The target was a YceI family protein.

Target sequence: MRFTSNVKVTGMKASKGQMENGTSFDSTKAYTETPLDDSKGTAKGFAVAEFTLGTSAEFDKYKHLPFPFEAAADLELVTNGKTQKTVMHSLKPVEMSRPAKAG

Starting minibinder sequence: GDDEVEELQRKAQIMRRQGFSSEMLRAVAPAFARHAARVFGVDDDEVRRFSRALQRAAARSPAERYRVQDRYLRRKIRKRQ

Computed backbone of the complex, before any changes:
């Protein structure tokens, strides 16, 4: 079940290394903002959804952007037997217009 | 079969657990409705109506979106029993 959605990326974290047992890890996590349901007057603000977005190298593509930033995310909801996860295949920041100012 | 129904229900649960935003819930609605149509064997008109209902509900709130989804699934599961 694959879809594209706009997201507000509030943070990202790169992780790379090796555990004592020799197992390697190499990932980038993207953290997106999710509004809480305030329709009943019992909640305000936002929660966070976490997604894995490739290897730690992916973080370098975004680390110079101002956080938070808006992006189009290509997402897939994967479920089979024991596997239940949401995969983020790509993240395309919405380009903010920054025209050169004349003087 | 029942395995297909369970798969559909698992997808619904993951959306809730991962905290899909209103925009994500709106964006996934056509795909979810098509998956439900495969599971329950409903016609294209019902798929389109369900998809639009999910999208309108998502625009109001995630809670409303889940209420529409859960009501639909309960009705379809009951008819199979």
């Amino acid at each position: 079940m694959r879809f594209t959605s706009n997201v507000k990326v509030t943070g990202m974290k790169a992780s790379k290394g090796q555990m004592e047992n020799g197992t390697s890890f190499d990932s980038t996590k993207a953290y997106t903002e999710t509004p809480l349901d305030d329709s009943k007057g019992t909640a305000k603000g936002f929660a966070v959804a976490e997604f894995t977005l490739g290897t730690s190298a992916e973080f370098d593509k975004y680390k110079h952007l101002p956080f938070p930033f808006e992006a189009a995310a290509d997402l897939e909801l994967v479920t089979n037997g024991k596997t239940q996860k949401t995969v983020m295949h790509s993240l395309k920041p919405v380009e903010m217009s920054r025209p050169a100012k004349a003087g | 079969g029942d395995d297909e129904v369970e798969e559909l229900q698992r997808k619904a649960q993951i959306m809730r657990r991962q905290g899909f935003s209103s925009e994500m819930l709106r964006a996934v609605a056509p795909a979810f409705a098509r998956h439900a149509a495969r599971v329950f064997g409903v016609d294209d008109d019902e798929v389109r109506r369900f998809s639009r209902a999910l999208q309108r509900a998502a625009a109001r709130s995630p809670a409303e979106r889940y209420r529409v989804q859960d009501r639909y699934l309960r009705r379809k599961i009951r008819k199979r029993q």

All structures and effects described here were obtained by computation, and none was measured experimentally.

With Q18M, the first substitution, the complex was predicted to remain about as stable as before. Gln18, in helix 1 of the binder, had hydrogen-bonded to target Thr86 and rested against it. Methionine could not keep that bond, but it stayed against Thr86 and also reached target Ala49. Elsewhere, binder Glu7 and Arg10 gained hydrogen bonds to the target backbone, while several packing contacts shifted. These gains and losses may have offset one another, and the starting design remained the incumbent.

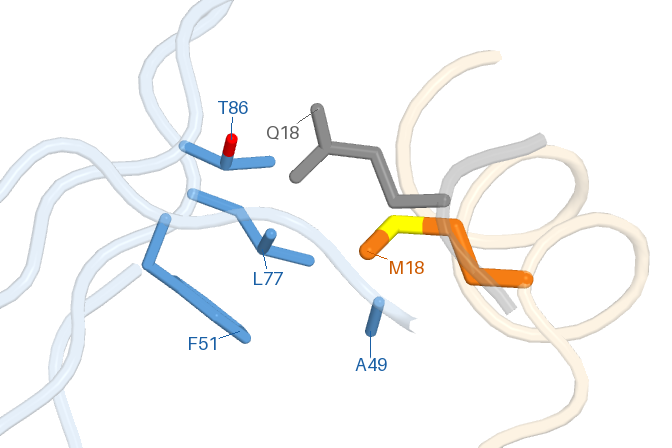
Q18M is shown with the old side chain in gray, the new one in orange, and target Ala49, Phe51, Leu77 and Thr86 in blue. Here and below, any dashes link polar atoms that lie close in one sampled model; only those that persist from model to model count as bonds in the text.

F20S/F32W, when placed in the incumbent, appeared highly unfavorable to predicted binding. Phe20, in the binder loop between helices 1 and 2, had nestled against target Phe3, Leu77 and Thr86, and Phe32 in helix 2 had touched target Met1. The variant could not be placed reliably on the target. Serine would strip the ring from a largely hydrophobic patch, and tryptophan might crowd Met1, but the two effects were not separated. Neither substitution was kept.

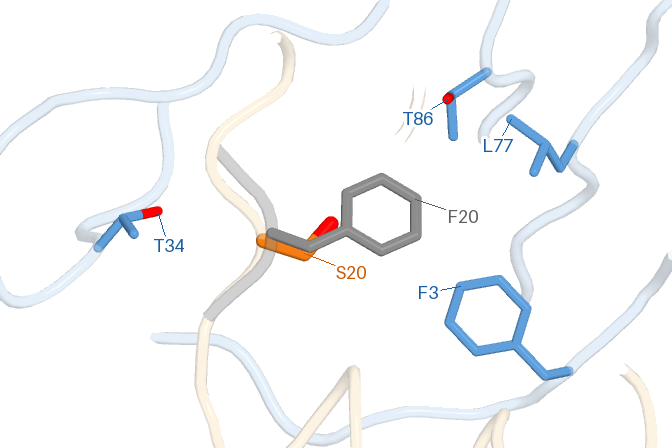
F20S is overlaid on the earlier design's pose, beside target Phe3, Thr34, Leu77 and Thr86.

The M15K/A27D/A63K variant was predicted to lose much of its affinity for the target. In the incumbent, Met15 of helix 1 lay against target Leu77, Ala27 of helix 2 lay against target Ser5, and Ala63 of helix 4 had no consistent partner. No dependable bound arrangement emerged, so the new contacts were unknown. Placing a charged lysine beside the nonpolar Leu77 was one plausible cause, although no single substitution could be blamed. The variant was discarded.

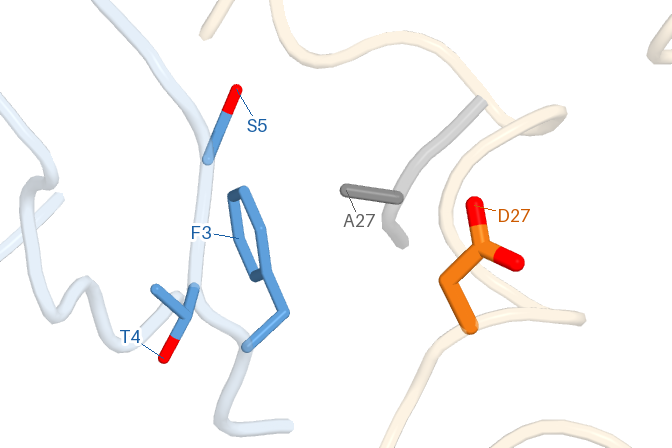
A27D is superimposed on the earlier pose, with target Phe3, Thr4 and Ser5.

In terms of modelled binding, the K11L/Q18D/E23R variant was severely impaired. Binder Lys11, in helix 1, had lain along target Met1, Leu77 and Thr79 and hydrogen-bonded to the last of these. Binder Gln18 had bonded to target Thr86, and Glu23 in helix 2 had touched target Asn6. The substitutions removed a hydrogen-bonding side chain at position 11, added a charge at 18 and reversed one at 23. Without a trustworthy model of the complex, their contributions could not be told apart, and the starting design was retained.

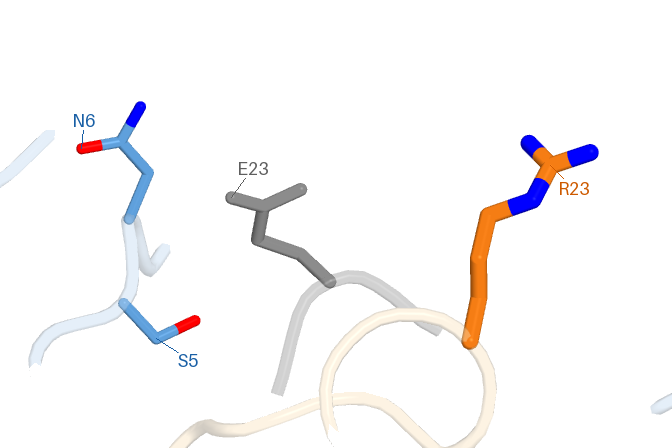
E23R is laid over the earlier pose, next to target Ser5 and Asn6.

Owing to G19R, the predicted complex strengthened. Gly19, in the binder loop, had hydrogen-bonded through its backbone to target Thr34, and Arg19 did the same. The only other change was that binder Met24 lost contact with target Leu75, so the contacts did not explain the gain. Arginine permits fewer backbone conformations than glycine and may have steadied the loop. This variant became the incumbent.

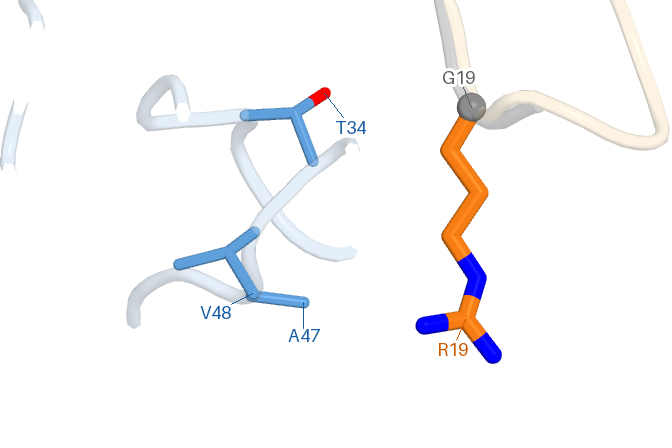
G19R is shown with target Thr34, Ala47 and Val48.

Introduced into the new incumbent, E7Q/R17K/M24D seemed strongly detrimental to computed binding. In binder helix 1, Glu7 had hydrogen-bonded to target Thr79, and Arg17 had only grazed target Gln84. Met24, in helix 2, had sat against the aromatic rings of target Phe3 and Phe51. The variant had no well-defined position on the target. Because burying a carboxylate among nonpolar groups is costly, M24D was the likeliest cause, but its two more conservative companions could not be excluded. All three were dropped.

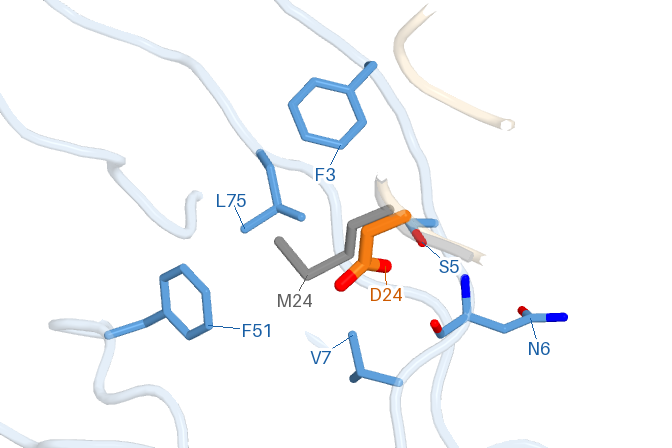
M24D is overlaid on the earlier pose, among target Phe3, Ser5, Asn6, Val7, Phe51 and Leu75.

The I14K/M15I variant was expected to have far less affinity than the incumbent. Both helix 1 residues had leaned on target Leu77, and Ile14 had also met target Gln84. Lysine would bring a charge to this nonpolar contact, while isoleucine, which branches close to the backbone, might not match the reach of methionine. These explanations remained tentative because the modelled placement was uncertain. The incumbent stood.

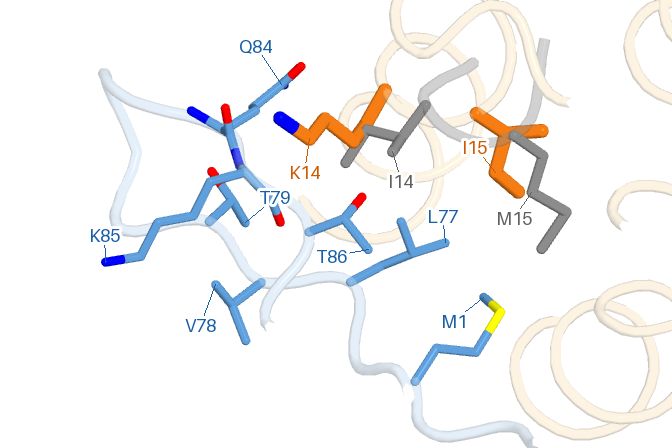
I14K/M15I is shown with target residues including Met1, Leu77, Thr79, Gln84 and Thr86.

As for predicted binding, the R17Q/S21L variant was greatly weakened. Binder Arg17 had made only marginal contact with target Gln84, and Ser21 in the binder loop had merely brushed target Glu33, Thr34 and Pro35. Such light contacts did not account for the loss, and the variant gave no reliable complex to inspect. Leucine may have been too bulky where the loop approached the target strand, or the loss of arginine may have mattered. The pair was not carried forward.

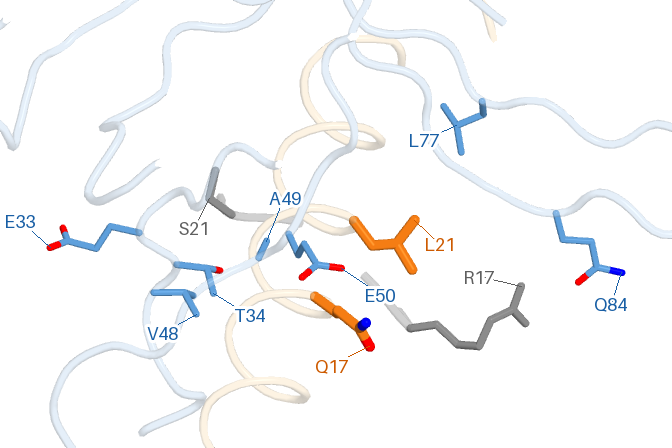
R17Q/S21L is superimposed on the earlier pose, with target residues including Glu33, Thr34, Glu50 and Gln84.

After E6R, the modelled complex held together about as well as before. Position 6, in binder helix 1, made no persistent contact with the target as either glutamate or arginine. Its distance from the target probably explained why even a charge reversal was tolerated. The incumbent kept Glu6.

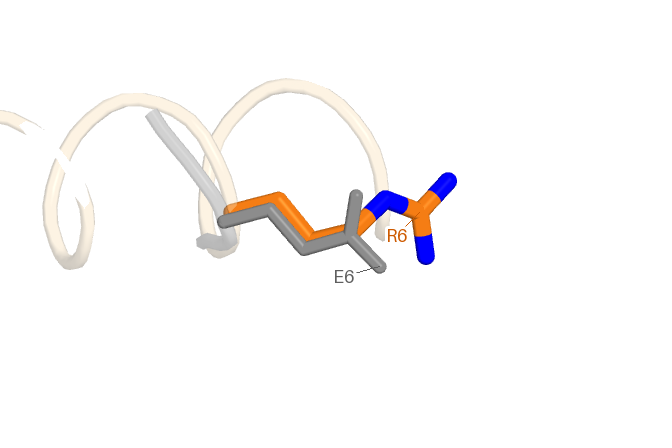
E6R is shown with no target residue near enough to be drawn.

R10Q/K11Q/A27D, when added to the incumbent, appeared favorable to predicted binding. In binder helix 1, Arg10 had touched target Thr79 and Gln84, whereas Gln10 touched only Gln84. Gln11 lay against target Met1 and Thr79 but, in this model, lacked the Leu77 contact and Thr79 hydrogen bond of Lys11. Binder His35 also lost contact with target Met1. In helix 2, Asp27 preserved the packing of alanine against target Ser5 and added a hydrogen bond to it. That bond was a plausible source of the gain, as was the lower positive charge, but neither was isolated. All three substitutions were adopted, and the result suggested that A27D had not by itself caused the loss seen with M15K/A27D/A63K.

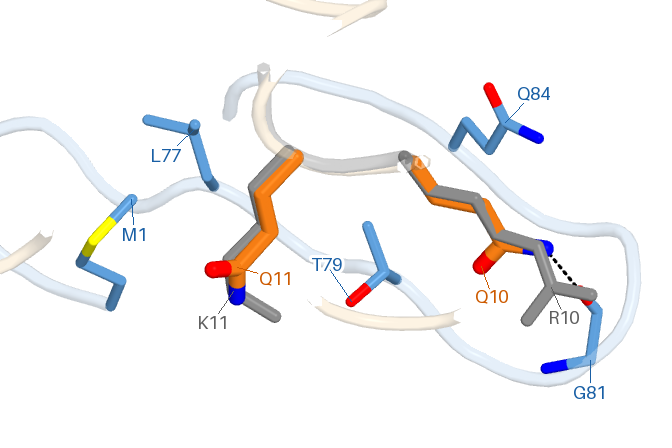
R10Q/K11Q is shown with target Met1, Leu77, Thr79, Gly81 and Gln84.

The D27N variant was predicted to lose affinity for the target. Binder Asn27 still hydrogen-bonded to target Ser5 but no longer packed against it, and binder Met24 lost its contact with target Val7. Since asparagine is close to aspartate in size but neutral, a hydrogen bond alone seemed insufficient to match Asp27. The negative charge or the closer fit probably contributed as well, and Asp27 was retained.

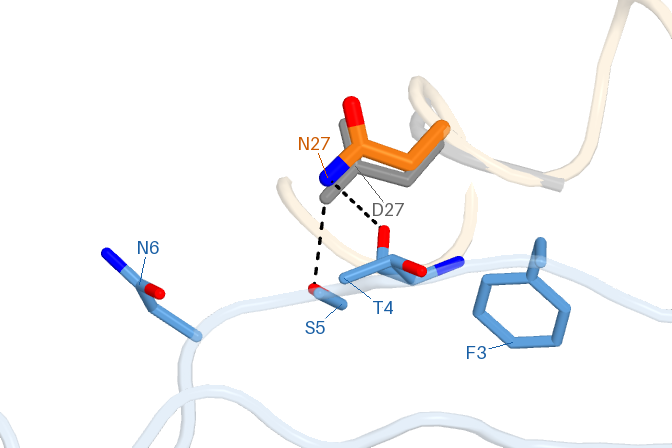
D27N is shown beside target Phe3, Thr4, Ser5 and Asn6.

In computed binding, the Q18D/A31Q variant was improved. In the incumbent, Gln18 had rested on target Thr86 and hydrogen-bonded to the backbone of target Glu50. Asp18 instead bonded to both the backbone and the side chain of Thr86, as suits a carboxylate facing an amide NH and a hydroxyl. Neighboring binder Arg17 gained a bond to the backbone of target Gln84, although Met24 lost contact with target Val7. In helix 2, Gln31 touched target Met1, as alanine had. The new bonds pointed to Q18D, but A31Q was not tested alone, and Q18D had earlier fared poorly alongside K11L/E23R. Both substitutions entered the incumbent.

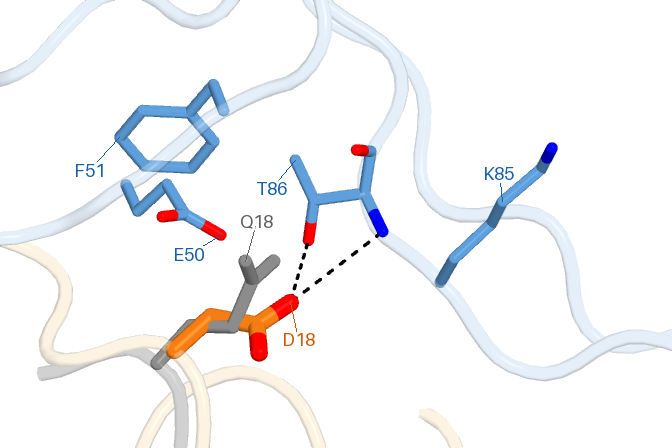
Q18D is shown with target Glu50, Phe51, Lys85 and Thr86.

With R67W, the predicted strength of the complex stayed much the same. Arg67, in binder helix 4, had been close to the similarly charged target Lys40. Tryptophan removed that pairing but found no lasting contact of its own. Any repulsion between the two flexible side chains was presumably small, and the substitution was not adopted.

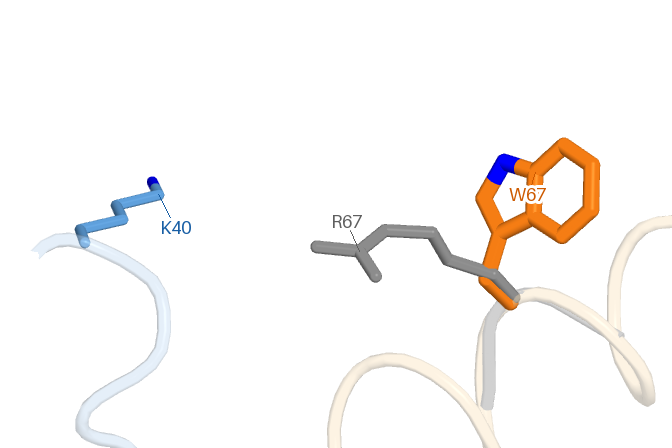
R67W is shown with target Lys40.

Q10N, placed in the incumbent, seemed inconsequential for modelled binding. Binder Gln10 had contacted target Thr79 and Gln84 in the incumbent's model, and the shorter asparagine reached only Gln84. Meanwhile, binder Pro62 gained a contact with target Pro35, and binder Gln11 lost one with target Leu77. Position 10 apparently tolerated a smaller polar side chain, but the incumbent kept Gln10.

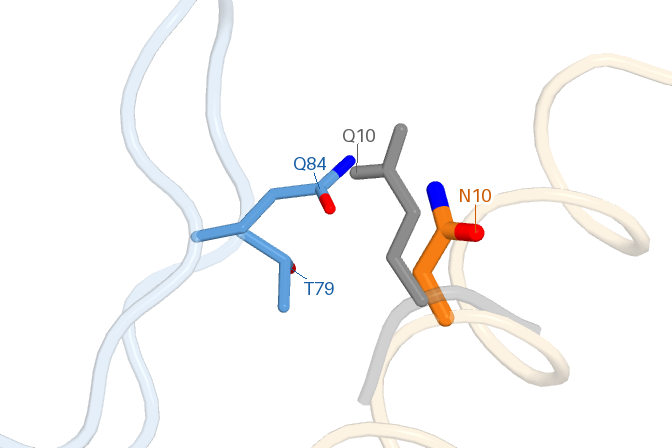
Q10N is shown next to target Thr79 and Gln84.

The R17D/R19N variant was expected to suffer a large drop in affinity. Binder Arg17 had hydrogen-bonded to the backbone of target Gln84, whereas Asp17 had no stable partner. Binder Arg19 had bonded through its backbone to target Thr34 and, in this incumbent, also reached the backbone of target Val48. Asn19 made neither bond and simply rested on target Ala49. Between them, the unchanged Asp18 lost both bonds to target Thr86. Binder Gln11 also lost target Leu77, and a new contact between binder Pro62 and target Asp37 did not compensate. Binder residues 17 to 19 thus appeared to act as a coupled polar unit, and the variant was rejected.

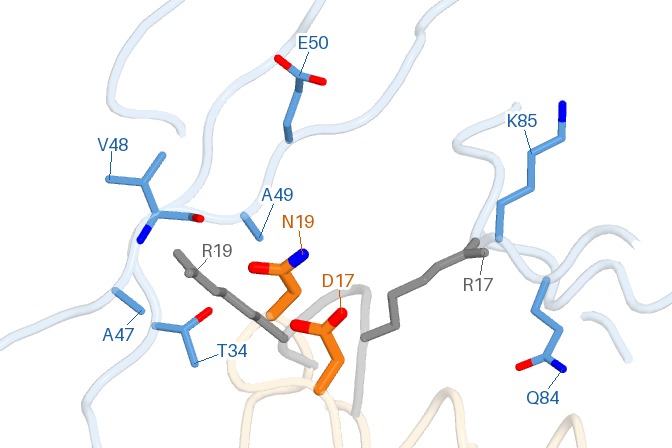
R17D/R19N is shown with target residues including Thr34, Val48, Ala49 and Gln84.

With respect to predicted binding, the Q11L/M24W/Q31Y variant was heavily impaired. Binder Gln11 had contacted target Met1, Leu77 and Thr79, with a hydrogen bond to Thr79, and binder Gln31 had also touched Met1. Binder Met24 had fitted against target Phe3, Phe51 and Leu75 while its backbone bonded to target Ser5. No credible bound pose was obtained. Tryptophan may have overfilled the methionine site, leucine would forfeit a side-chain hydrogen bond, and tyrosine might crowd Met1, but these possibilities were not resolved. None of the substitutions was kept.

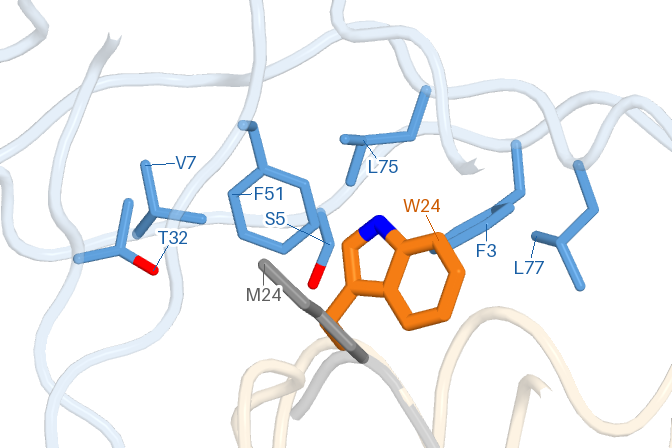
M24W is overlaid on the earlier pose, among target residues including Phe3, Ser5, Val7, Phe51 and Leu75.

The best design overall carried R10Q/K11Q/Q18D/G19R/A27D/A31Q. It was predicted to bind far better than the starting design, and its interface was modelled with confidence.

Final minibinder sequence: GDDEVEELQQQAQIMRRDRFSSEMLRDVAPQFARHAARVFGVDDDEVRRFSRALQRAAARSPAERYRVQDRYLRRKIRKRQ

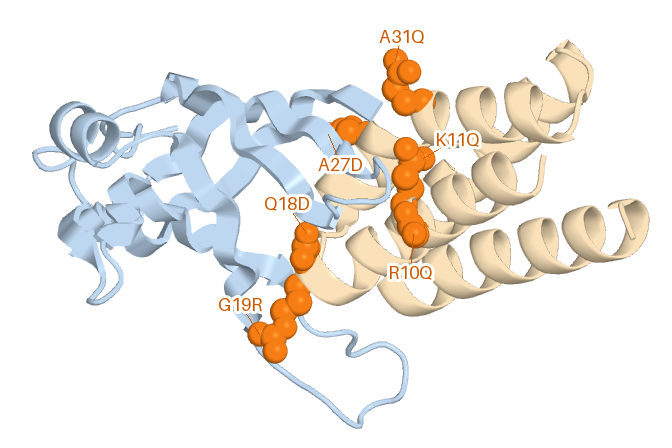
The whole final complex is shown with the target in pale blue, the binder in pale orange and the side chains that differ from the start as orange spheres.

Taken together, the predictions favored a binder that covered the target's strands with a nonpolar center supplied by helix 1, helix 2 and the loop between them. Binder Ile14, Met15 and Phe20 gathered around target Leu77, binder Met24 met target Phe3, Phe51 and Leu75, and binder Val28 and Phe32 lay against target Met1. Around this center, the favored side chains were polar: Arg17 and Arg19 to reach the target backbone at Gln84 and Val48, Asp18 for target Thr86, and aspartate in preference to asparagine at position 27 for target Ser5. Binder Glu7 and Gln11 supplied hydrogen bonds to target Thr79. Of these preferences, only Arg19 and Asp27 were supported by single substitutions.

The predictions disfavored variants that put charged or small polar residues at binder positions 14, 15, 20 or 24, added bulk at 21, 24 or 32, placed leucine at 11, or replaced Arg17, although each of these warnings came from substitutions made in combination. The single changes tried at positions 6, 10 and 67 left predicted affinity about the same, suggesting more freedom of choice there.